# Side-chain recognition between a minibinder and Rrp4

The target was the exosome complex component Rrp4 from Methanosphaera stadtmanae.

Target sequence: MIFVENKEIVLPGSLLTDNNYKLGRGTYKENGKIYSSITGLVYFESEQIKVIPLKDTYSPNYGDLVIGRVTGSSYSSWSIDINSTYHGFLPTTELYDKNEPNINNIINIKDMLLLRVANVDEINRVKLTLRSRGLGKFNQGTIIKVKQPTIHFLSEENAFLTTMIQEYTYTDVIIGKNGLIWINGLKENIERIIEIIELIEKEEPLKHNLIKHIQSMILNPK

Starting binder: MTKEELLKFLKKNLKELKEWAKNYDKEQTERIKKSGGGVREELKKNQKERRKVRKLMIKALKEFIERVKNTDDPEEIEEIREVMERVDDLRR

The predicted pose of the binder on its target:
């Protein structure tokens, strides 16, 4: 039996279902029943149940694509702010296998990087990597911060709408799981897409059905 | 709106969509080249996905044109007209 609706706000200890779902973020199982461990929005996605936190803080997970700022440097690693209470670091050994010019000379304090989470240890240290193709330093553009539900909306629920918004505004975006979005384009167009994203974040419940309706109409014409 | 007027409208929109898509892709390529930096390859992946979306939009519009050509049902013609007017409004 399912006791909550999709996207319903739940609290720690809220009973979600007694059905056999794969446990995702923000859930735990007790006595054959699945509960929320956090305050957030519940999602039933395929065979998984998860809760997306309403809080601003990002909780890192293995494999996440994140946008980070270099805050410190040592002989063995860079310290990276990943918009989390967890400490992020990028080992200098991550540069040995890059097929690129000497990247050590181009990573400086305050640089913005596109990274992946390689590991989260028991004391909440987050090891980051640049080894995947397409990861690296941002040269220009604007970075904005949005709430976690907005990241989920733009990247997982409505990727087609996000594509349309980029088309409409003549911009490119890269969305970090950590609540940061990189935007590039002409200045006025960057300002336009920021306004659209802020409107979506403020009015998501009111606009959601219209956006999905348009997406369905375009992708599945009758 | 008549069947012939709807067909003319749909064909005009198809021509405009194709031209827009071509010009957009060229502009996107230049933007990635000039300002992609270390994430240029990630942006090329994004461009690939955006090309797929544009192809689907063109295909959908072509299918609407074929539906209008092959029907004389006034209710179906009006249904297609209302869908396309709504989509056109949102693209503005």
């Amino acid at each position: 039996m399912i006791f909550v609706e999709n996207k319903e706000i739940v609290l720690p200890g809220s009973l979600l279902t007694d059905n056999n779902y794969k446990l995702g973020r923000g859930t735990y199982k007790e006595n054959g029943k699945i509960y929320s461990s956090i305050t957030g929005l519940v999602y039933f996605e395929s065979e998984q149940i998860k809760v997306i936190p309403l809080k601003d803080t990002y909780s890192p997970n293995y494999g996440d694509l994140v946008i980070g700022r270099v805050t410190g440097s040592s002989y063995s690693s860079w310290s990276i702010d990943i918009n989390s209470t967890y400490h992020g670091f990028l080992p200098t050994t991550e540069l040995y296998d890059k097929n690129e010019p000497n990247i050590n000379n181009i990573i400086n304090i305050k640089d913005m990087l596109l990274l992946r989470v390689a590991n989260v240890d028991e004391i909440n240290r987050v090891k980051l990597t640049l080894r995947s193709r397409g990861l690296g330093k941002f040269n220009q553009g604007t970075i904005i911060k949005v709430k976690q539900p907005t990241i989920h909306f733009l990247s997982e629920e409505n990727a087609f709408l996000t594509t349309m918004i980029q088309e409409y505004t003549y911009t490119d975006v890269i969305i970090g799981k950590n609540g940061l979005i990189w935007i590039n384009g002409l200045k006025e167009n960057i300002e336009r897409i920021i306004e659209i994203i802020e409107l979506i974040e403020k009015e998501e419940p009111l606009k959601h059905n219209l956006i999905k309706h348009i997406q369905s109409m375009i992708l599945n014409p009758k | 709106m008549t069947k012939e007027e709807l067909l003319k409208f749909l064909k005009k929109n198809l021509k405009e969509l194709k031209e827009w898509a071509k010009n957009y892709d060229k502009e996107q390529t230049e933007r990635i080249k000039k300002s992609g930096g270390g994430v240029r390859e990630e942006l090329k992946k994004n461009q690939k996905e955006r090309r797929k979306v544009r192809k689907l939009m063109i295909k959908a519009l072509k299918e609407f044109i074929e539906r209008v050509k092959n029907t004389d049902d006034p209710e179906e013609i009006e249904e297609i007209r209302e869908v396309m007017e709504r989509v056109d409004d949102l693209r503005r």

All structures and binding effects described here were computed, not measured.

Trial 1. E27D probably underperformed the starting design in silico. Glu27, in the binder's first helix, had rested against target Tyr170, whereas Asp27 made no lasting contact, and binder Trp20 lost its hydrogen bond to the same tyrosine. Aspartate kept the charge but, one methylene shorter, may have lacked the reach in this setting. The starting design remained the incumbent.

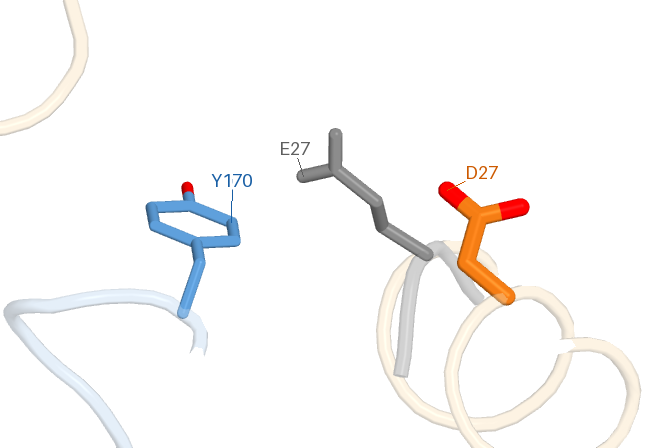
E27D beside target Tyr170, with the old side chain in gray, the new one in orange and the target in blue. In every panel, a dashed line is a polar contact in that particular model; the text counts only contacts that most of the models share.

Trial 2. V53F had a large positive predicted effect. Val53, in the binder's second helix, had touched Phe160 and Thr163 on a target helix. Phe53 kept both contacts and extended to target Met164 and Glu167, while binder Tyr24 gained a hydrogen bond to the Glu167 backbone. The broad ring probably covered nonpolar surface that valine had left exposed. This variant became the incumbent.

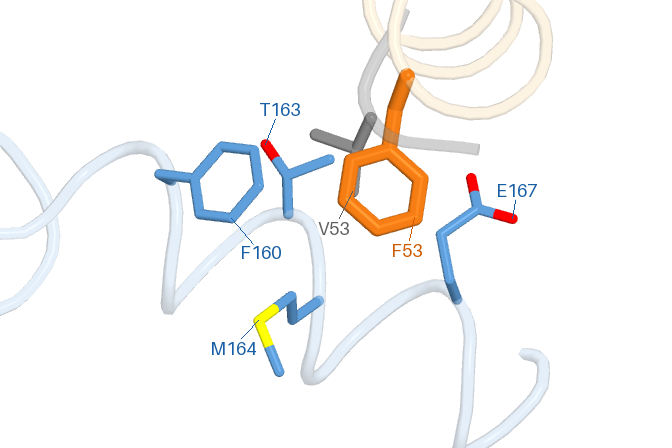
V53F with target Phe160, Thr163, Met164 and Glu167.

Trial 3. A60R left predicted binding about the same. Neither alanine nor arginine at this second-helix position engaged the target consistently. Elsewhere, binder Phe53 and Leu90 gained contact with target Tyr168, while binder Glu41 lost its salt bridge to target Arg133, changes that may have offset each other. The mutation was not kept.

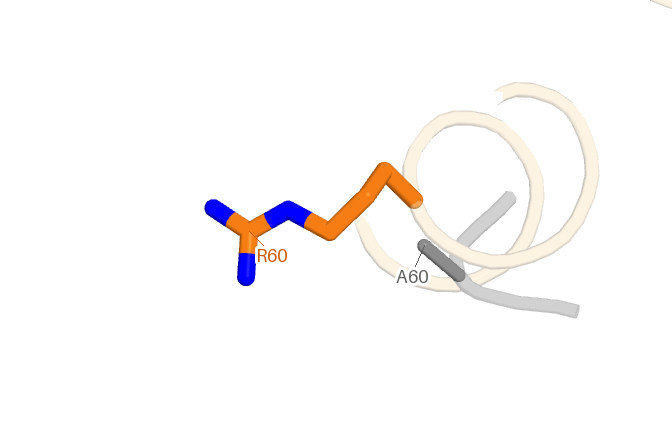
A60R, with no target residue near enough to be drawn.

Trial 4. Y24R was expected to hurt binding. Tyr24, in the binder's first helix, had lain against target Glu167 and Tyr170 and hydrogen-bonded to the backbone of Gln166 and Glu167. Of these partners Arg24 retained only Tyr170, forming a hydrogen bond to it as binder Trp20 lost its own. The rigid ring had apparently placed its hydroxyl at the end of the target helix in a way that flexible arginine did not reproduce here. The incumbent stood.

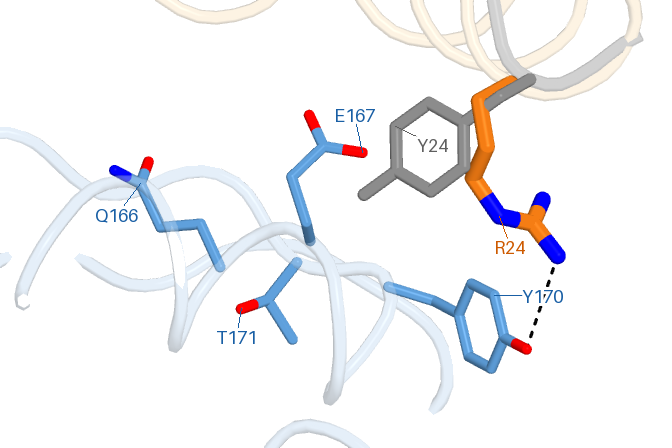
Y24R with target Gln166, Glu167, Tyr170 and Thr171.

Trial 5. G38D with R92V underperformed the incumbent by a wide margin in silico. Gly38, at the start of the binder's second helix, had shared a backbone hydrogen bond with target Lys137, while the binder's terminal Arg92 had no regular partner. The variant could not be placed reliably on the target, so its contacts were unknown. A charged side chain may have obstructed the close approach that glycine allowed, but neither mutation was tested alone. Both were dropped.

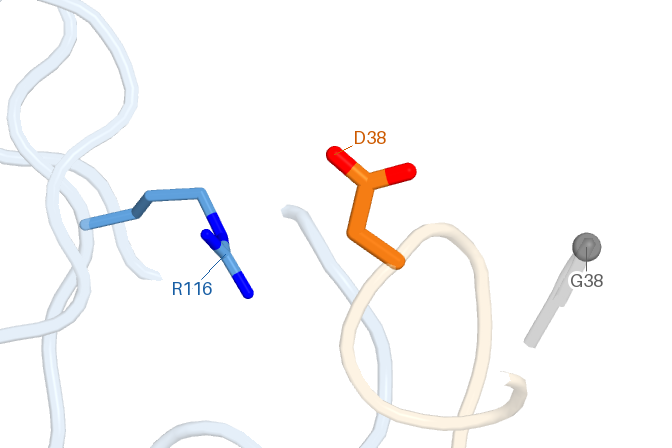
G38D near target Arg116, with the old binder laid onto the new pose.

Trial 6. The predicted effect of R31V was strongly negative. Arg31, in the binder's first helix, had formed a salt bridge with target Asp172, and the valine variant yielded no trustworthy binding geometry. Valine is short, branches next to the backbone and is a relatively poor helix former, so it may have covered too little of the target or unsettled the helix. Arg31 stayed.

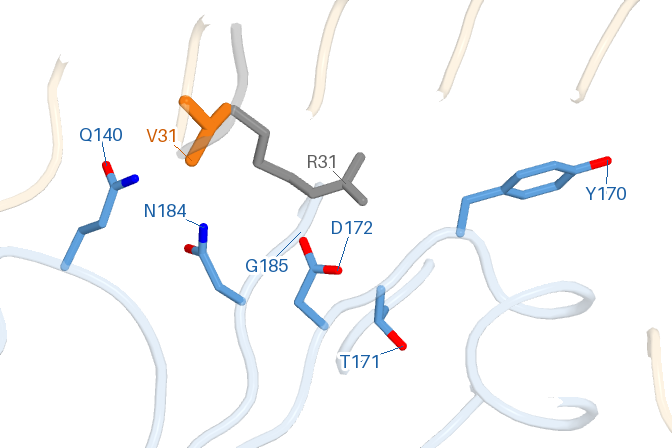
R31V with target Gln140, Tyr170, Thr171, Asp172, Asn184 and Gly185.

Trial 7. R31L performed about as well as the incumbent in silico. Binder Leu31 gave up the salt bridge but settled against target Asp172 and Asn184. The binder shifted, and its Tyr24 moved its hydrogen bonds from target Gln166 and Glu167 to Thr171 and Asp172. The charge at position 31 thus appeared dispensable, which suggested that valine's shape had been the problem. Leucine was not adopted.

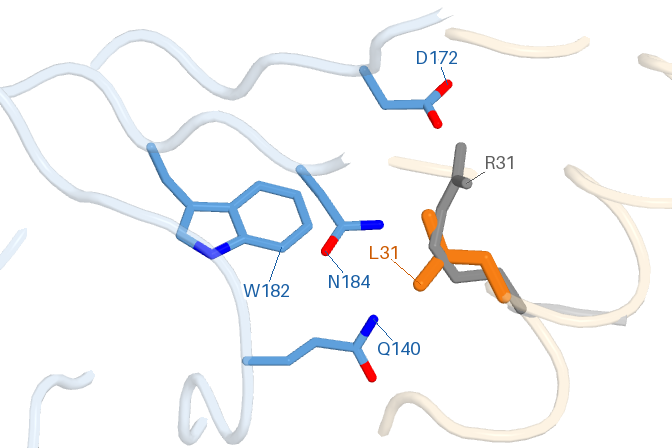
R31L with target Gln140, Asp172, Trp182 and Asn184, the old binder superposed on the new pose.

Trial 8. R54M combined with A60R was expected to hurt binding severely. In the binder's second helix, Arg54 had formed a salt bridge with target Glu167, while Ala60 had no stable partner. The new complex was too uncertain for contacts to be assigned. Because A60R alone had been neutral in the same incumbent, the likelier cause was methionine's inability to pair with the carboxylate, although an interplay between the mutations remained possible. Neither was retained.

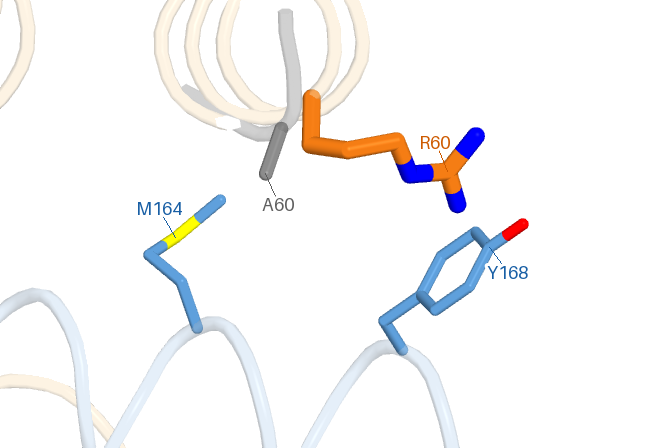
A60R with target Met164 and Tyr168, the old binder laid onto the new pose.

Trial 9. Y24R with R50A slightly underperformed in silico. Arg50, in the binder's second helix, had made salt bridges to target Glu167 and Asp172 and hydrogen bonds to the backbone of Gln166 and Thr171, whereas Ala50 only touched Glu167. In a shifted pose, binder Arg24 paired with Glu167 and bonded to the Thr171 backbone. It may have taken over part of the role of Arg50, which would explain a milder penalty than that of Y24R alone. The incumbent was unchanged.

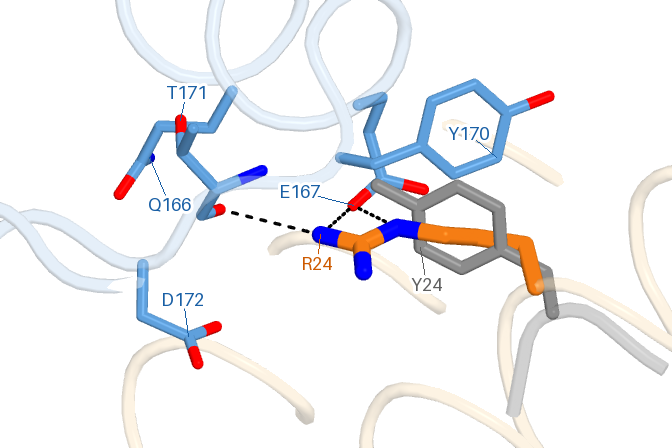
Y24R with target Gln166, Glu167, Tyr170, Thr171 and Asp172.

Trial 10. For R31M, the predicted effect was roughly neutral. Binder Met31 lay against target Asp172 in place of the salt bridge, and binder Asn46 gained a hydrogen bond to that aspartate. Like arginine and leucine, methionine suits a helix and reaches farther than valine, again suggesting that shape mattered more than charge here. The incumbent kept its arginine.

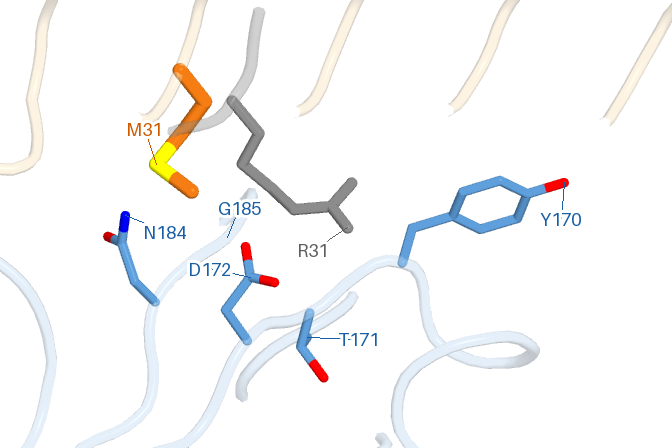
R31M with target Tyr170, Thr171, Asp172, Asn184 and Gly185.

Trial 11. S35F outperformed the incumbent in silico. Ser35, in the loop between the binder's first two helices, had touched target Gln140 and hydrogen-bonded to Asn184. Phe35 surrendered that bond but kept Gln140 and reached target Trp182. The binder repositioned, its Glu42 gaining a salt bridge to target Arg131 and its Tyr24 losing both hydrogen bonds to the target backbone. Contact between the aromatic side chains plausibly helped outweigh the lost polar bonds. S35F joined V53F in the new incumbent.

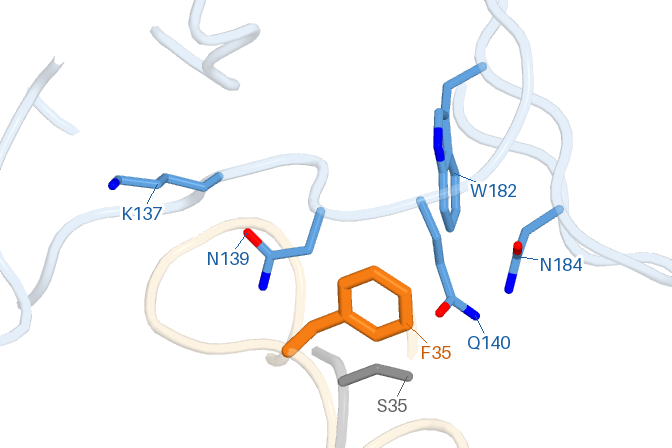
S35F with target Lys137, Asn139, Gln140, Trp182 and Asn184, the old binder superposed on the new pose.

Trial 12. Y24R together with E27D was expected to help slightly. In the incumbent, Tyr24 had merely rested on target Glu167 and Tyr170, and Glu27 had no persistent contact. Arg24 stayed against Tyr170 while adding a salt bridge to Glu167 and a hydrogen bond to its backbone, and Asp27 hydrogen-bonded to Tyr170. In earlier backgrounds Y24R alone had underperformed, as E27D probably had. Tyrosine may have become cheaper to replace once its hydrogen bonds were gone, but the changed background could not be separated from the pairing of the mutations. Both were carried forward.

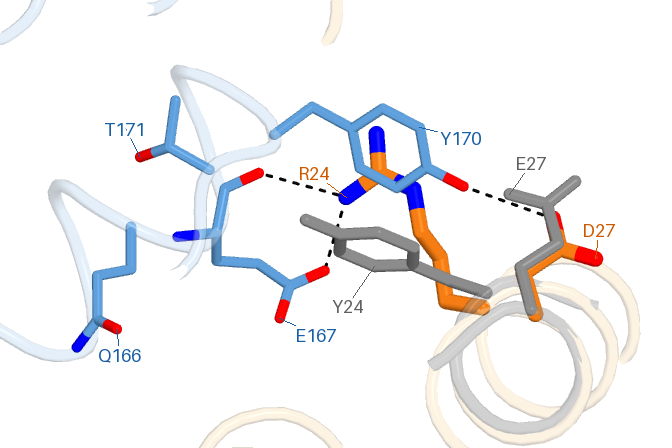
Y24R and E27D with target Gln166, Glu167, Tyr170 and Thr171.

Trial 13. R50G made no appreciable difference to predicted binding. Binder Arg50 had bridged target Glu167 and Asp172 and bonded to the Thr171 backbone, whereas Gly50 only grazed Thr163 and Glu167. Binder Trp20 gained contacts with target Tyr168 and Tyr170, but binder Arg24 and Asp27 each lost a hydrogen bond. The contacts did not readily explain why so large a loss was tolerated. The incumbent stood.

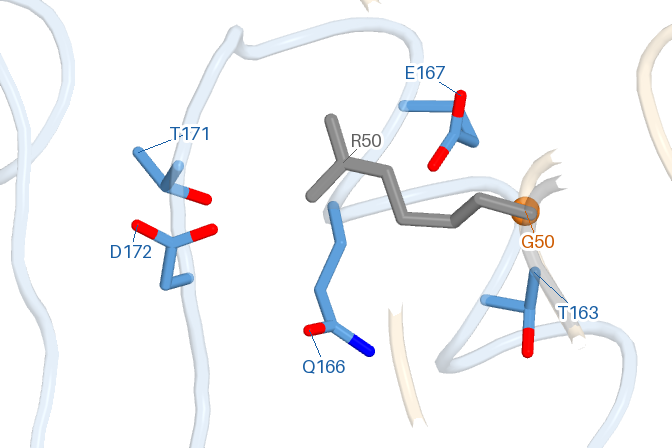
R50G with target Thr163, Gln166, Glu167, Thr171 and Asp172.

Trial 14. A60R, tried on this later incumbent, roughly matched it in silico. Where binder Ala60 had made no lasting contact, Arg60 just brushed target Leu219, a nonpolar residue offering no partner for its charge. Binder Asn13 gained contact with target Lys222, while binder Glu42 lost its salt bridge to target Arg131. Position 60 appeared peripheral, and alanine was kept.

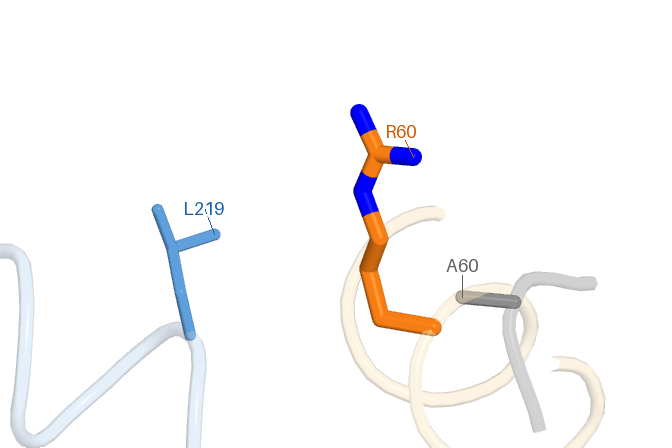
A60R beside target Leu219.

The best design was that of trial 12, carrying Y24R, E27D, S35F and V53F. It far outperformed the starting design in silico, and its interface was predicted with moderate confidence.

Final binder: MTKEELLKFLKKNLKELKEWAKNRDKDQTERIKKFGGGVREELKKNQKERRKFRKLMIKALKEFIERVKNTDDPEEIEEIREVMERVDDLRR

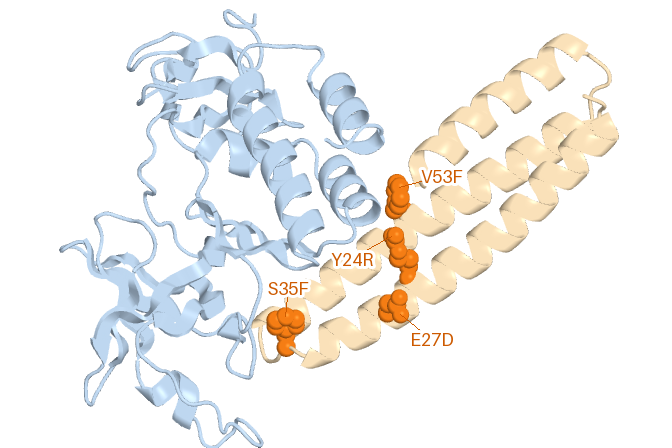
The final complex, with the target in pale blue, the binder in pale orange and the side chains that differ from the start as orange spheres.

Overall, the predictions favored a binder with two aromatic anchors. Phe53, the source of the largest gain, lay on target Phe160, Met164, Glu167 and Tyr168, while Phe35 met target Gln140 and Trp182. Binder Val39 and Leu43, never varied, added nonpolar contact with the target's strands. Around target Glu167 and Tyr170, the predictions appeared to favor a positive charge at binder position 54 and, with Phe35 present, slightly preferred the pair of Arg24 and Asp27. Binder position 31 accepted arginine, leucine or methionine, all helix-friendly side chains with some reach. Arg50 mattered less than its contacts implied, and arginine at 60 added nothing. The binder changes to avoid were valine at 31, Y24R alone while Tyr24 still bonded to the target backbone, and probably E27D alone. Replacing Gly38 with aspartate or removing the charge of Arg54 also looked unfavorable, although that inference rested on double mutants.